Nanobody design against an Agaricomycetes ferroxidase

Target, a ferroxidase from Agaricomycetes (possibly a single domain): MYSELPIERYHAISDATMDTMLDNLENLLDDLGKSEFEVEYSSGVLTLILGEHGTYVINKQPPNKQIWLSSPFSGPKRYDYEPEKDNWYYARDGRALGDLLNEELSKALDRKVDLGLSDVSSL

Starting nanobody binder, with both chains numbered sequentially: QVQLQESGGGLVQAGGSLRLSCAASGNTSNILSTGWYRQAPGKERELVASISRRGRTNYADSVKGRFTISRDNAKNTVYLQMNSLKPEDTAVYYCAALVLEEDEDIPGMPVVKEYWGQGTQVTVSS

All structures and binding effects described here came from prediction, and none was measured.

With Thr57 to Ile in the binder's CDR2, predicted association with the target seemed to hold. Neither side chain made a steady contact, which probably explained the tolerance. Binder Arg56 began to pack against target Glu38, but the edit was not kept.

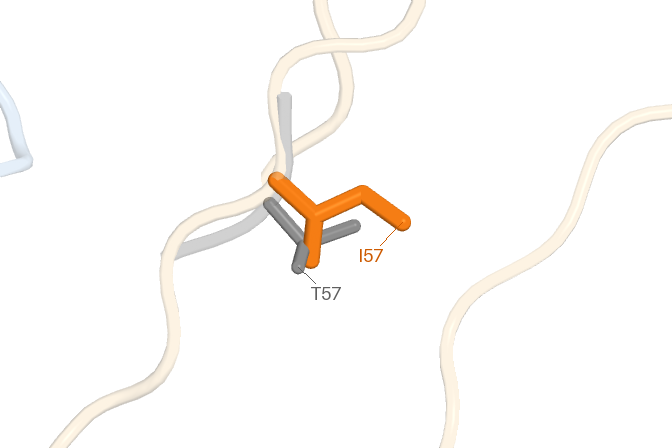
Thr57 to Ile, with no target residue near enough to draw; close-ups show old side chains in gray, new ones in orange and target residues in blue. Only one of the repeated predictions is pictured each time, with dashes for its possible hydrogen bonds; the text follows the consensus of the predictions, so the two can differ.

Carrying Ser52 to Thr in CDR2 and Pro110 to Val in CDR3, the binder was predicted to attach about as firmly as the parent sequence. Thr52 kept the hydroxyl and its hydrogen bond to target Glu38, and added packing there. Val110 retained proline's contact with target Val57 but lost Asn59. Small gains and losses may have cancelled, and neither edit was retained.

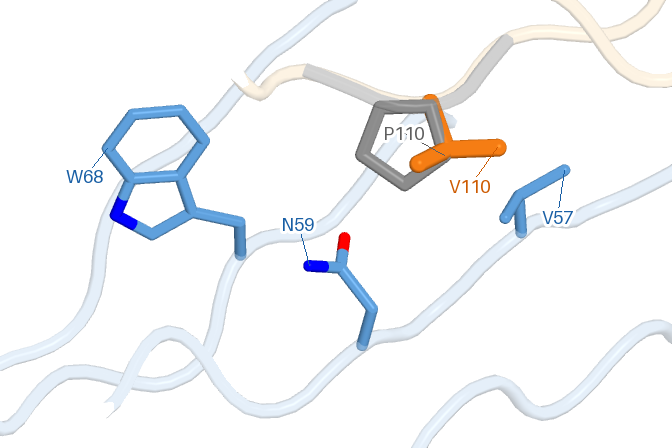
Pro110 to Val, with target Val57, Asn59 and Trp68.

Per the model, Met109 to Leu in CDR3 probably lowered affinity. Methionine had lain against target Trp68 and Pro76, whereas the shorter, branched leucine reached only Trp68. The lost reach seemed to outweigh a new salt bridge from binder Arg56 to target Glu38, and Met109 stayed.

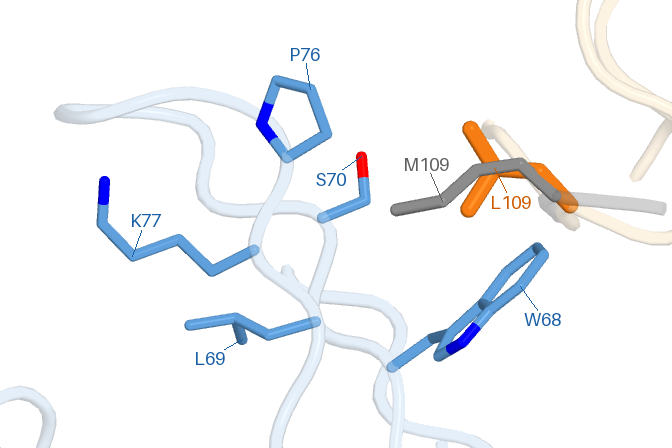
Met109 to Leu, with target Trp68, Ser70 and Pro76.

The Leu32 to Trp mutant, edited in CDR1, was predicted to bind far worse. Leucine had rested on target Thr47. Tryptophan spread onto Glu40, Ser42 and Val45 as well, but the pose shifted. Despite some new hydrogen bonds, binder Ser52 and Asn58 lost theirs to target Glu38 and Ser35, and binder Arg53 lost its salt bridge to target Glu40. The ring was probably too large for the original fit, and the edit was dropped.

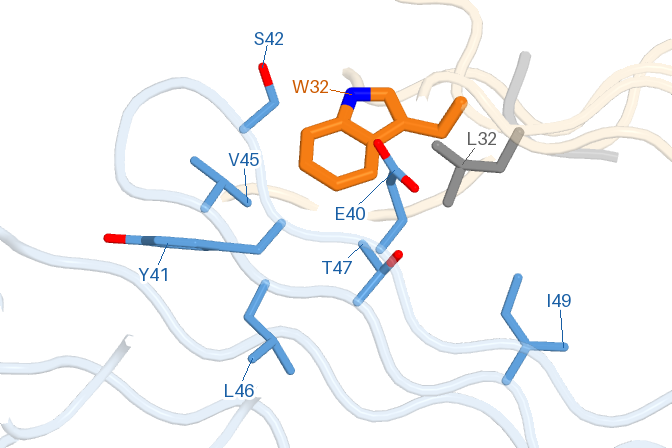
Leu32 to Trp, with target Glu40, Ser42, Val45 and Thr47.

The Arg54 to Thr mutant, edited in CDR2, was expected to bind less avidly than the parent sequence. Arginine had packed against target Glu40, which threonine only grazed. Both length and positive charge plausibly mattered beside this acidic residue, so Arg54 remained.

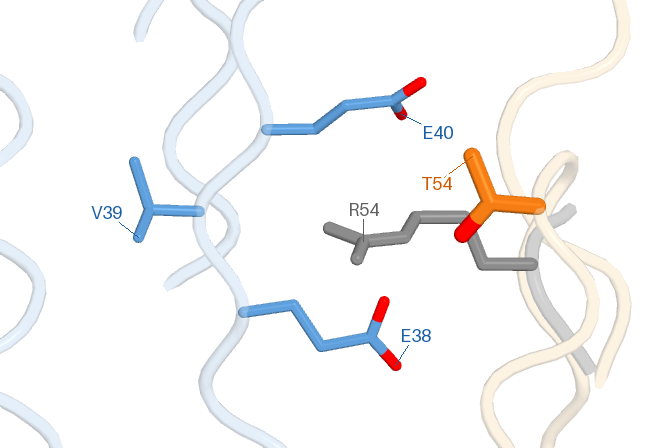
Arg54 to Thr, with target Glu38, Val39 and Glu40.

Computed binding strength with Asn58 to Tyr in CDR2 and Val111 to Ile in CDR3 was higher than for the parent sequence. Tyr58 gave up asparagine's hydrogen bond to target Ser35 but still packed on Ser35 and Glu36, perhaps covering that loop better with its broad ring. Residue 111 only skimmed target Val57 and Ser70 in either form, and binder Arg56 settled against target Glu38. The edits' contributions could not be separated, and both entered the parent sequence.

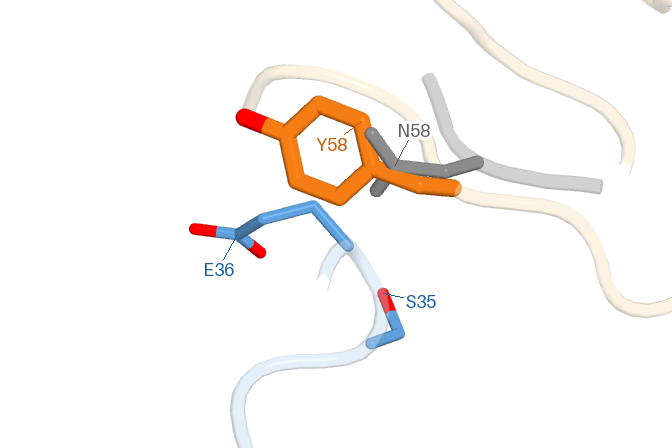
Asn58 to Tyr, with target Ser35 and Glu36.

With Leu32 to Tyr, Ser52 to His and Met109 to Tyr, predicted association deteriorated sharply. The old side chains had contacted target Thr47, Glu38 and the patch around Trp68, respectively. The mutant could not be placed reliably on the target, so its contacts were unknown. Crowding by the new rings was plausible, though no single edit could be blamed, and all were discarded.

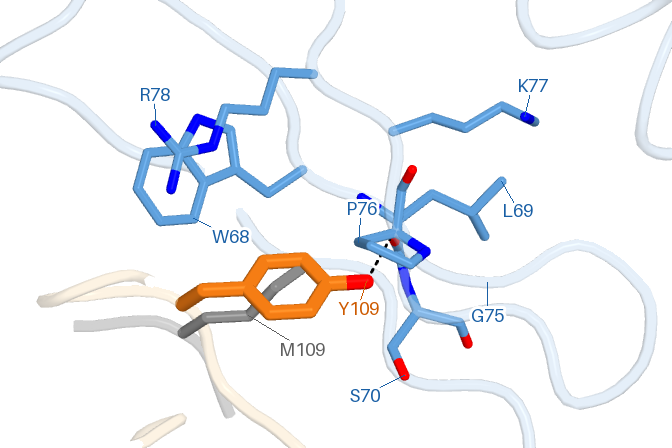
Met109 to Tyr, with target Trp68, Ser70 and Pro76.

Carrying Val112 to Ala in CDR3, the binder was predicted to attach more firmly. Alanine still packed on target Thr55, and binder Leu98 now reached that residue too. The smaller side chain may have let CDR3 sit more snugly against the strand. Ala112 joined the parent sequence.

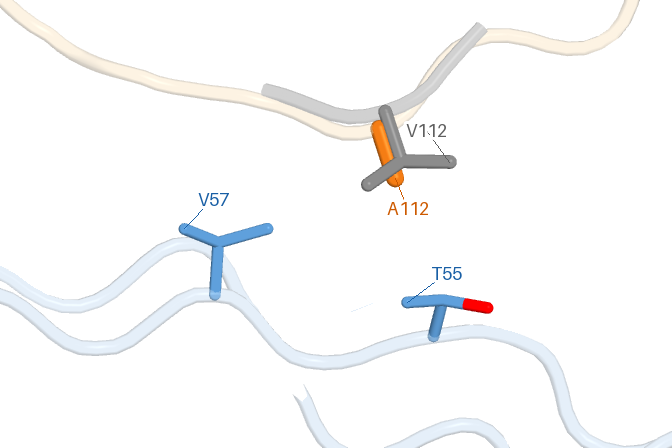
Val112 to Ala, with target Thr55 and Val57.

Per the model, Thr57 to Ile, Glu101 to Gln and Pro110 to Leu together probably boosted affinity. Residue 110 moved from target Val57 and Asn59 onto Val45, a good hydrophobic partner for leucine. Residue 57 only brushed target Ser35 before and after. Residue 101, in CDR3, had no steady contact, although removing a negative charge might have suited this acidic target. Binder Arg56 also gained a hydrogen bond to the backbone of target Phe37, while binder Met109 lost touch with target Ser70. The credit could not be divided, and all three edits were carried forward.

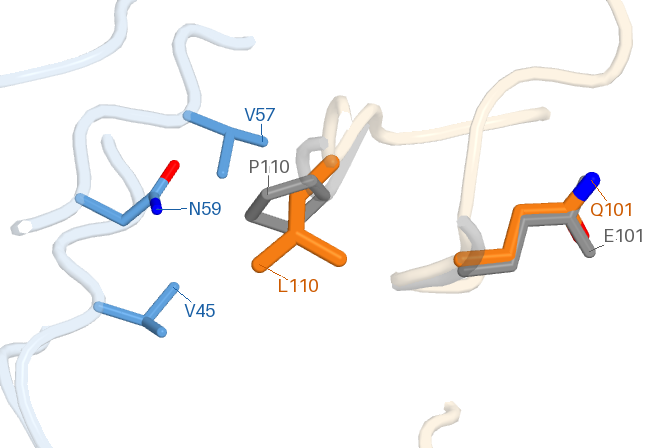
Pro110 to Leu and Glu101 to Gln, with target Val45, Val57 and Asn59.

The mutant with Leu32 to Gln and Ser33 to Trp in CDR1 bound worse in the prediction. Trp33 packed on target Ile49, which serine had hardly reached, but Gln32 traded leucine's packing on target Thr47 for glancing contacts. The loss of a nonpolar contact, the added bulk or both could have been responsible. Neither edit was kept.

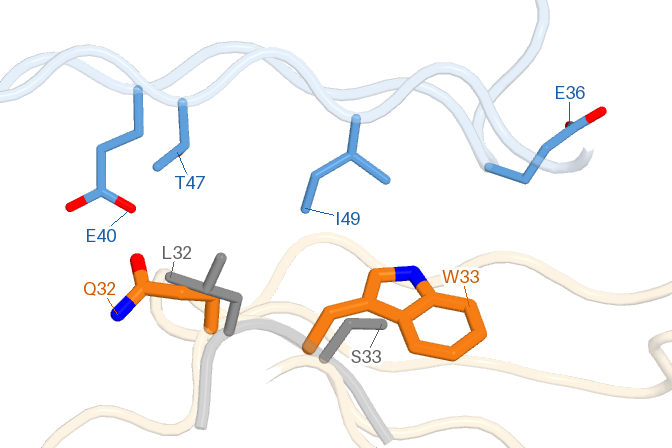
Leu32 to Gln and Ser33 to Trp, with target Glu40, Thr47 and Ile49.

The Ala112 to Tyr mutant was expected to bind far less avidly than the parent sequence. Tyrosine touched target Gly54 as well as Thr55, so lost contact was not the explanation. Together with the earlier gain from shrinking valine, this suggested that there was little room here, and Ala112 stayed.

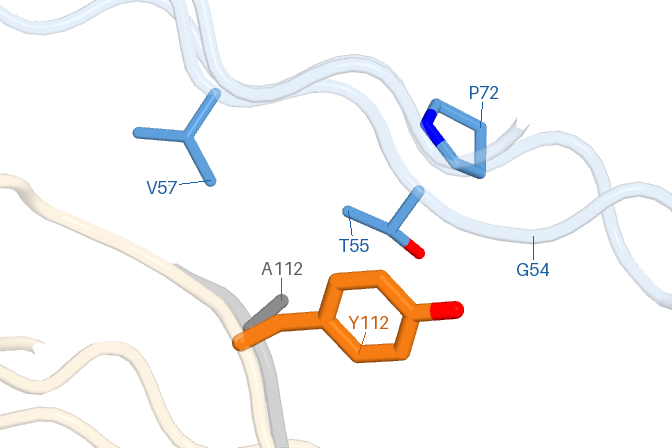
Ala112 to Tyr, with target Gly54, Thr55 and Val57.

Computed binding strength with Leu98 to Ile, Pro107 to Asp and Leu110 to Ile, all in CDR3, was about level with the parent sequence. Ile98 preserved the packing on target Ile49 and Thr55, and residue 107 remained at the fringe of target Trp68. Ile110 left target Val45 for Val57 and Asn59. The swaps of leucine for its isomer apparently maintained the hydrophobic surface, but the edits were not adopted.

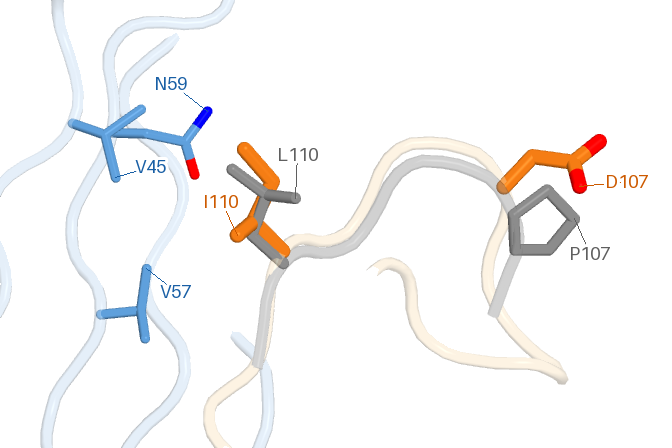
Leu110 to Ile and Pro107 to Asp, with target Val45, Val57 and Asn59.

With Ile106 to Tyr, Gly108 to Val and Leu110 to Gln in CDR3, modelled association seemed to deteriorate. Tyr106 kept the contact with target Pro76, and Val108 packed on target Trp68, which glycine had only grazed. Polar Gln110, however, lost leucine's packing on target Val45. That was one possible cause, as was the loss of glycine's flexibility, and the parent sequence stood.

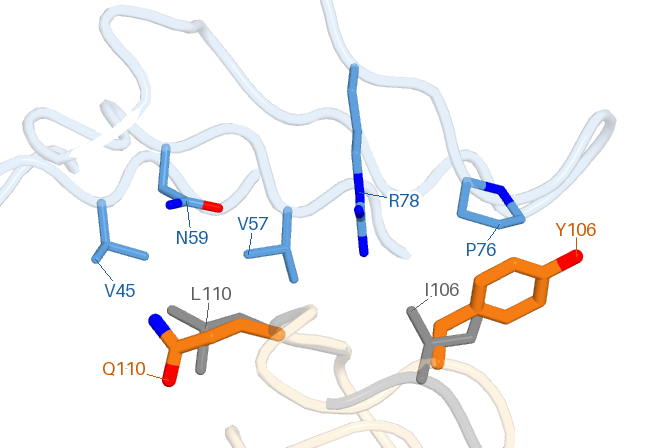
Leu110 to Gln and Ile106 to Tyr, with target Val45, Val57 and Pro76.

Carrying Ser52 to Leu, Arg53 to Ser and Tyr58 to Leu, the binder was predicted to attach much less firmly. Leu52 could pack on target Glu38 but not hydrogen bond to it, and Ser53 lost the salt bridge to target Glu40. Leu58 still lay on target Ser35 and Glu36. Binder Arg54 and Arg56 formed salt bridges to Glu40 and Glu38, respectively, but Arg56 loosened its hold on target Lys34 and Ser35. The rearranged polar network seemed a poor substitute, and the edits were rejected.

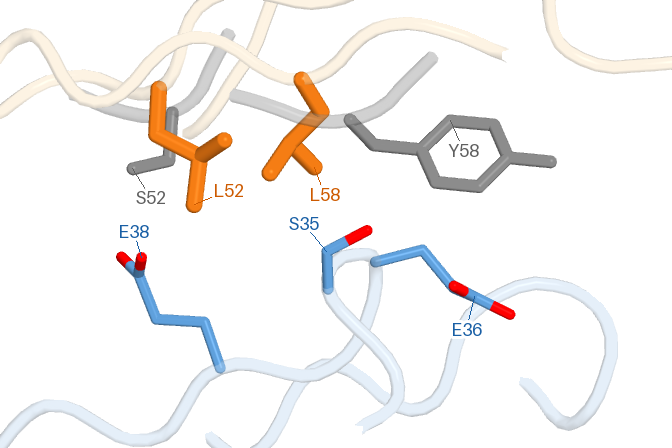
Tyr58 to Leu and Ser52 to Leu, with target Ser35, Glu36 and Glu38.

Per the model, Leu32 to Ser, Ser33 to Val and Ile57 to Thr probably lowered affinity greatly. Ser32 lost the packing on target Thr47, and Val33 made only faint contact with target Glu38 and Ile49. Thr57 lost a light touch on target Ser35, while binder Arg56 lost its hydrogen bonds to the backbone of target Lys34 and Ser35. Weakening in both CDR1 and CDR2 may have contributed, and none of the edits was kept.

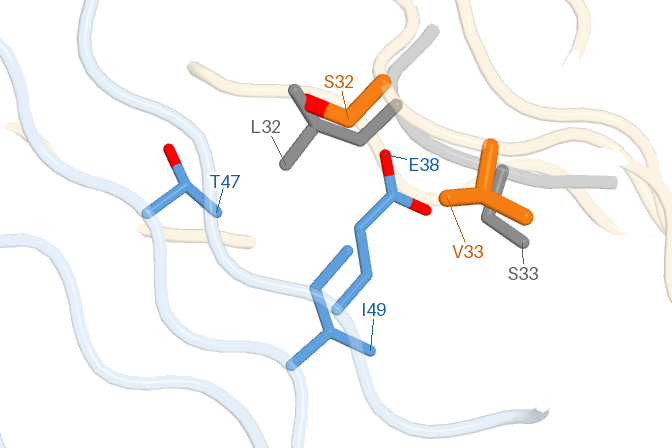
Leu32 to Ser and Ser33 to Val, with target Glu38, Thr47 and Ile49.

The Tyr58 to Glu mutant was predicted to bind far worse. Glutamate hydrogen bonded to target Ser35 but put a negative charge beside target Glu36, where the neutral ring had packed. Binder Arg56 also lost its bond to the backbone of target Lys34. Repulsion probably outweighed the new hydrogen bond, and Tyr58 remained.

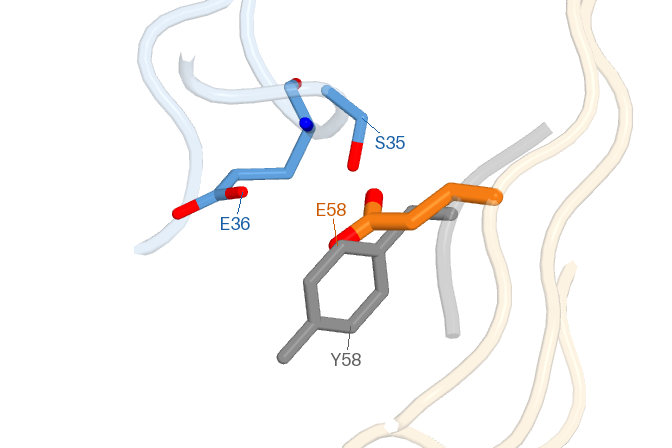
Tyr58 to Glu, with target Ser35 and Glu36.

The mutant with Arg56 to Asn and Leu110 to Ser was expected to bind less avidly than the parent sequence. Arginine had reached the backbone of target Lys34, Ser35 and Phe37 and packed on Ser35 and Glu38, whereas the shorter asparagine only hydrogen bonded to Glu38. Ser110 gave up the packing on target Val45. Either loss could have explained the result, and both edits were dropped.

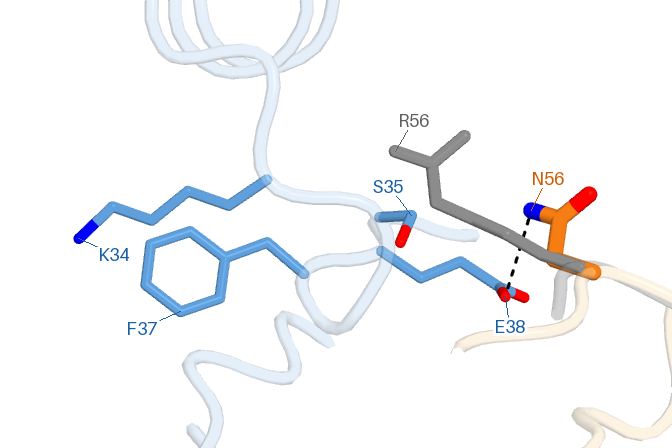
Arg56 to Asn, with target Lys34, Ser35, Phe37 and Glu38.

Computed binding strength with Arg53 to Lys, Leu100 to Val and Ile111 to Asn was lower than for the parent sequence. Despite its positive charge, Lys53 did not maintain the salt bridge to target Glu40. In CDR3, Val100 still packed on target Val57, and residue 111 stayed peripheral. The missing salt bridge was the most visible cause, though it was not isolated, and the edits were not kept.

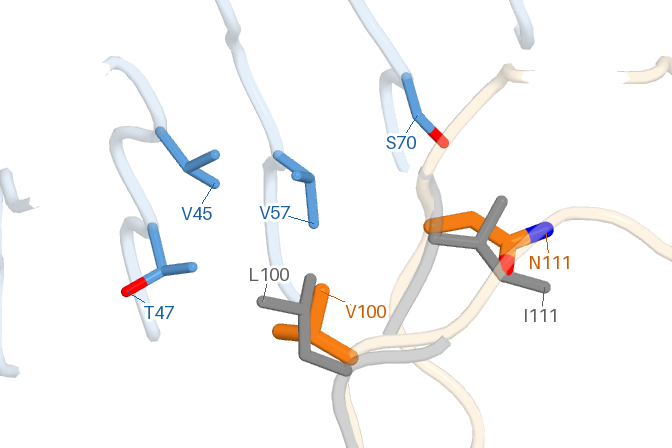
Leu100 to Val and Ile111 to Asn, with target Val45, Thr47, Val57 and Ser70.

The best design carried Thr57 to Ile, Asn58 to Tyr, Glu101 to Gln, Pro110 to Leu, Val111 to Ile and Val112 to Ala. It was predicted to bind far better than the starting nanobody, with a confidently modelled interface.

Final sequence: QVQLQESGGGLVQAGGSLRLSCAASGNTSNILSTGWYRQAPGKERELVASISRRGRIYYADSVKGRFTISRDNAKNTVYLQMNSLKPEDTAVYYCAALVLQEDEDIPGMLIAKEYWGQGTQVTVSS

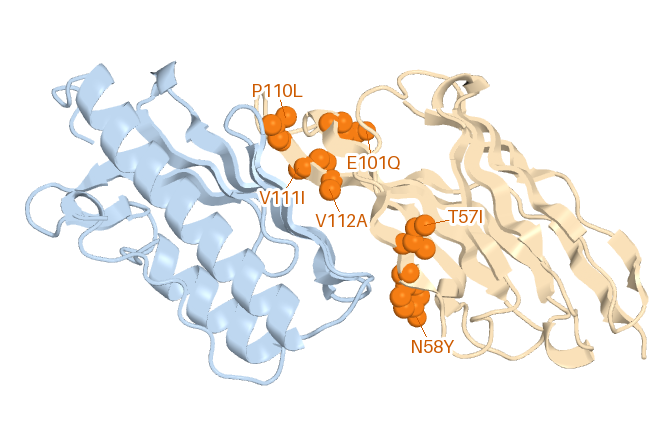
The final complex, with the target in pale blue, the binder in pale orange and side chains that differ from the start as orange spheres.

Overall, the predictions favored a polar, positively charged CDR2 against the target's acidic stretch. This meant a small hydroxyl side chain at binder position 52 for target Glu38, arginines at 53 and 54 for target Glu40, and Arg56 along the backbone of the target's Lys34 to Phe37 loop. Binder Tyr58 suited target Ser35 and Glu36.

On the target's strands, the predictions favored nonpolar side chains of fitting size. Binder Leu32 lay on target Thr47, Leu98 on Ile49 and Thr55, Leu100 on Val57, Ile106 on Pro76, Met109 across Trp68 and Pro76, Leu110 on Val45, and the small Ala112 on Thr55. They disfavored large rings at binder positions 32 and 112, a negative charge at 58, and the shorter replacements tried at 54 and 109. Polar residues at 32 or 110 and replacements for Arg53 or Arg56 also fared poorly, although these were only tried alongside other edits.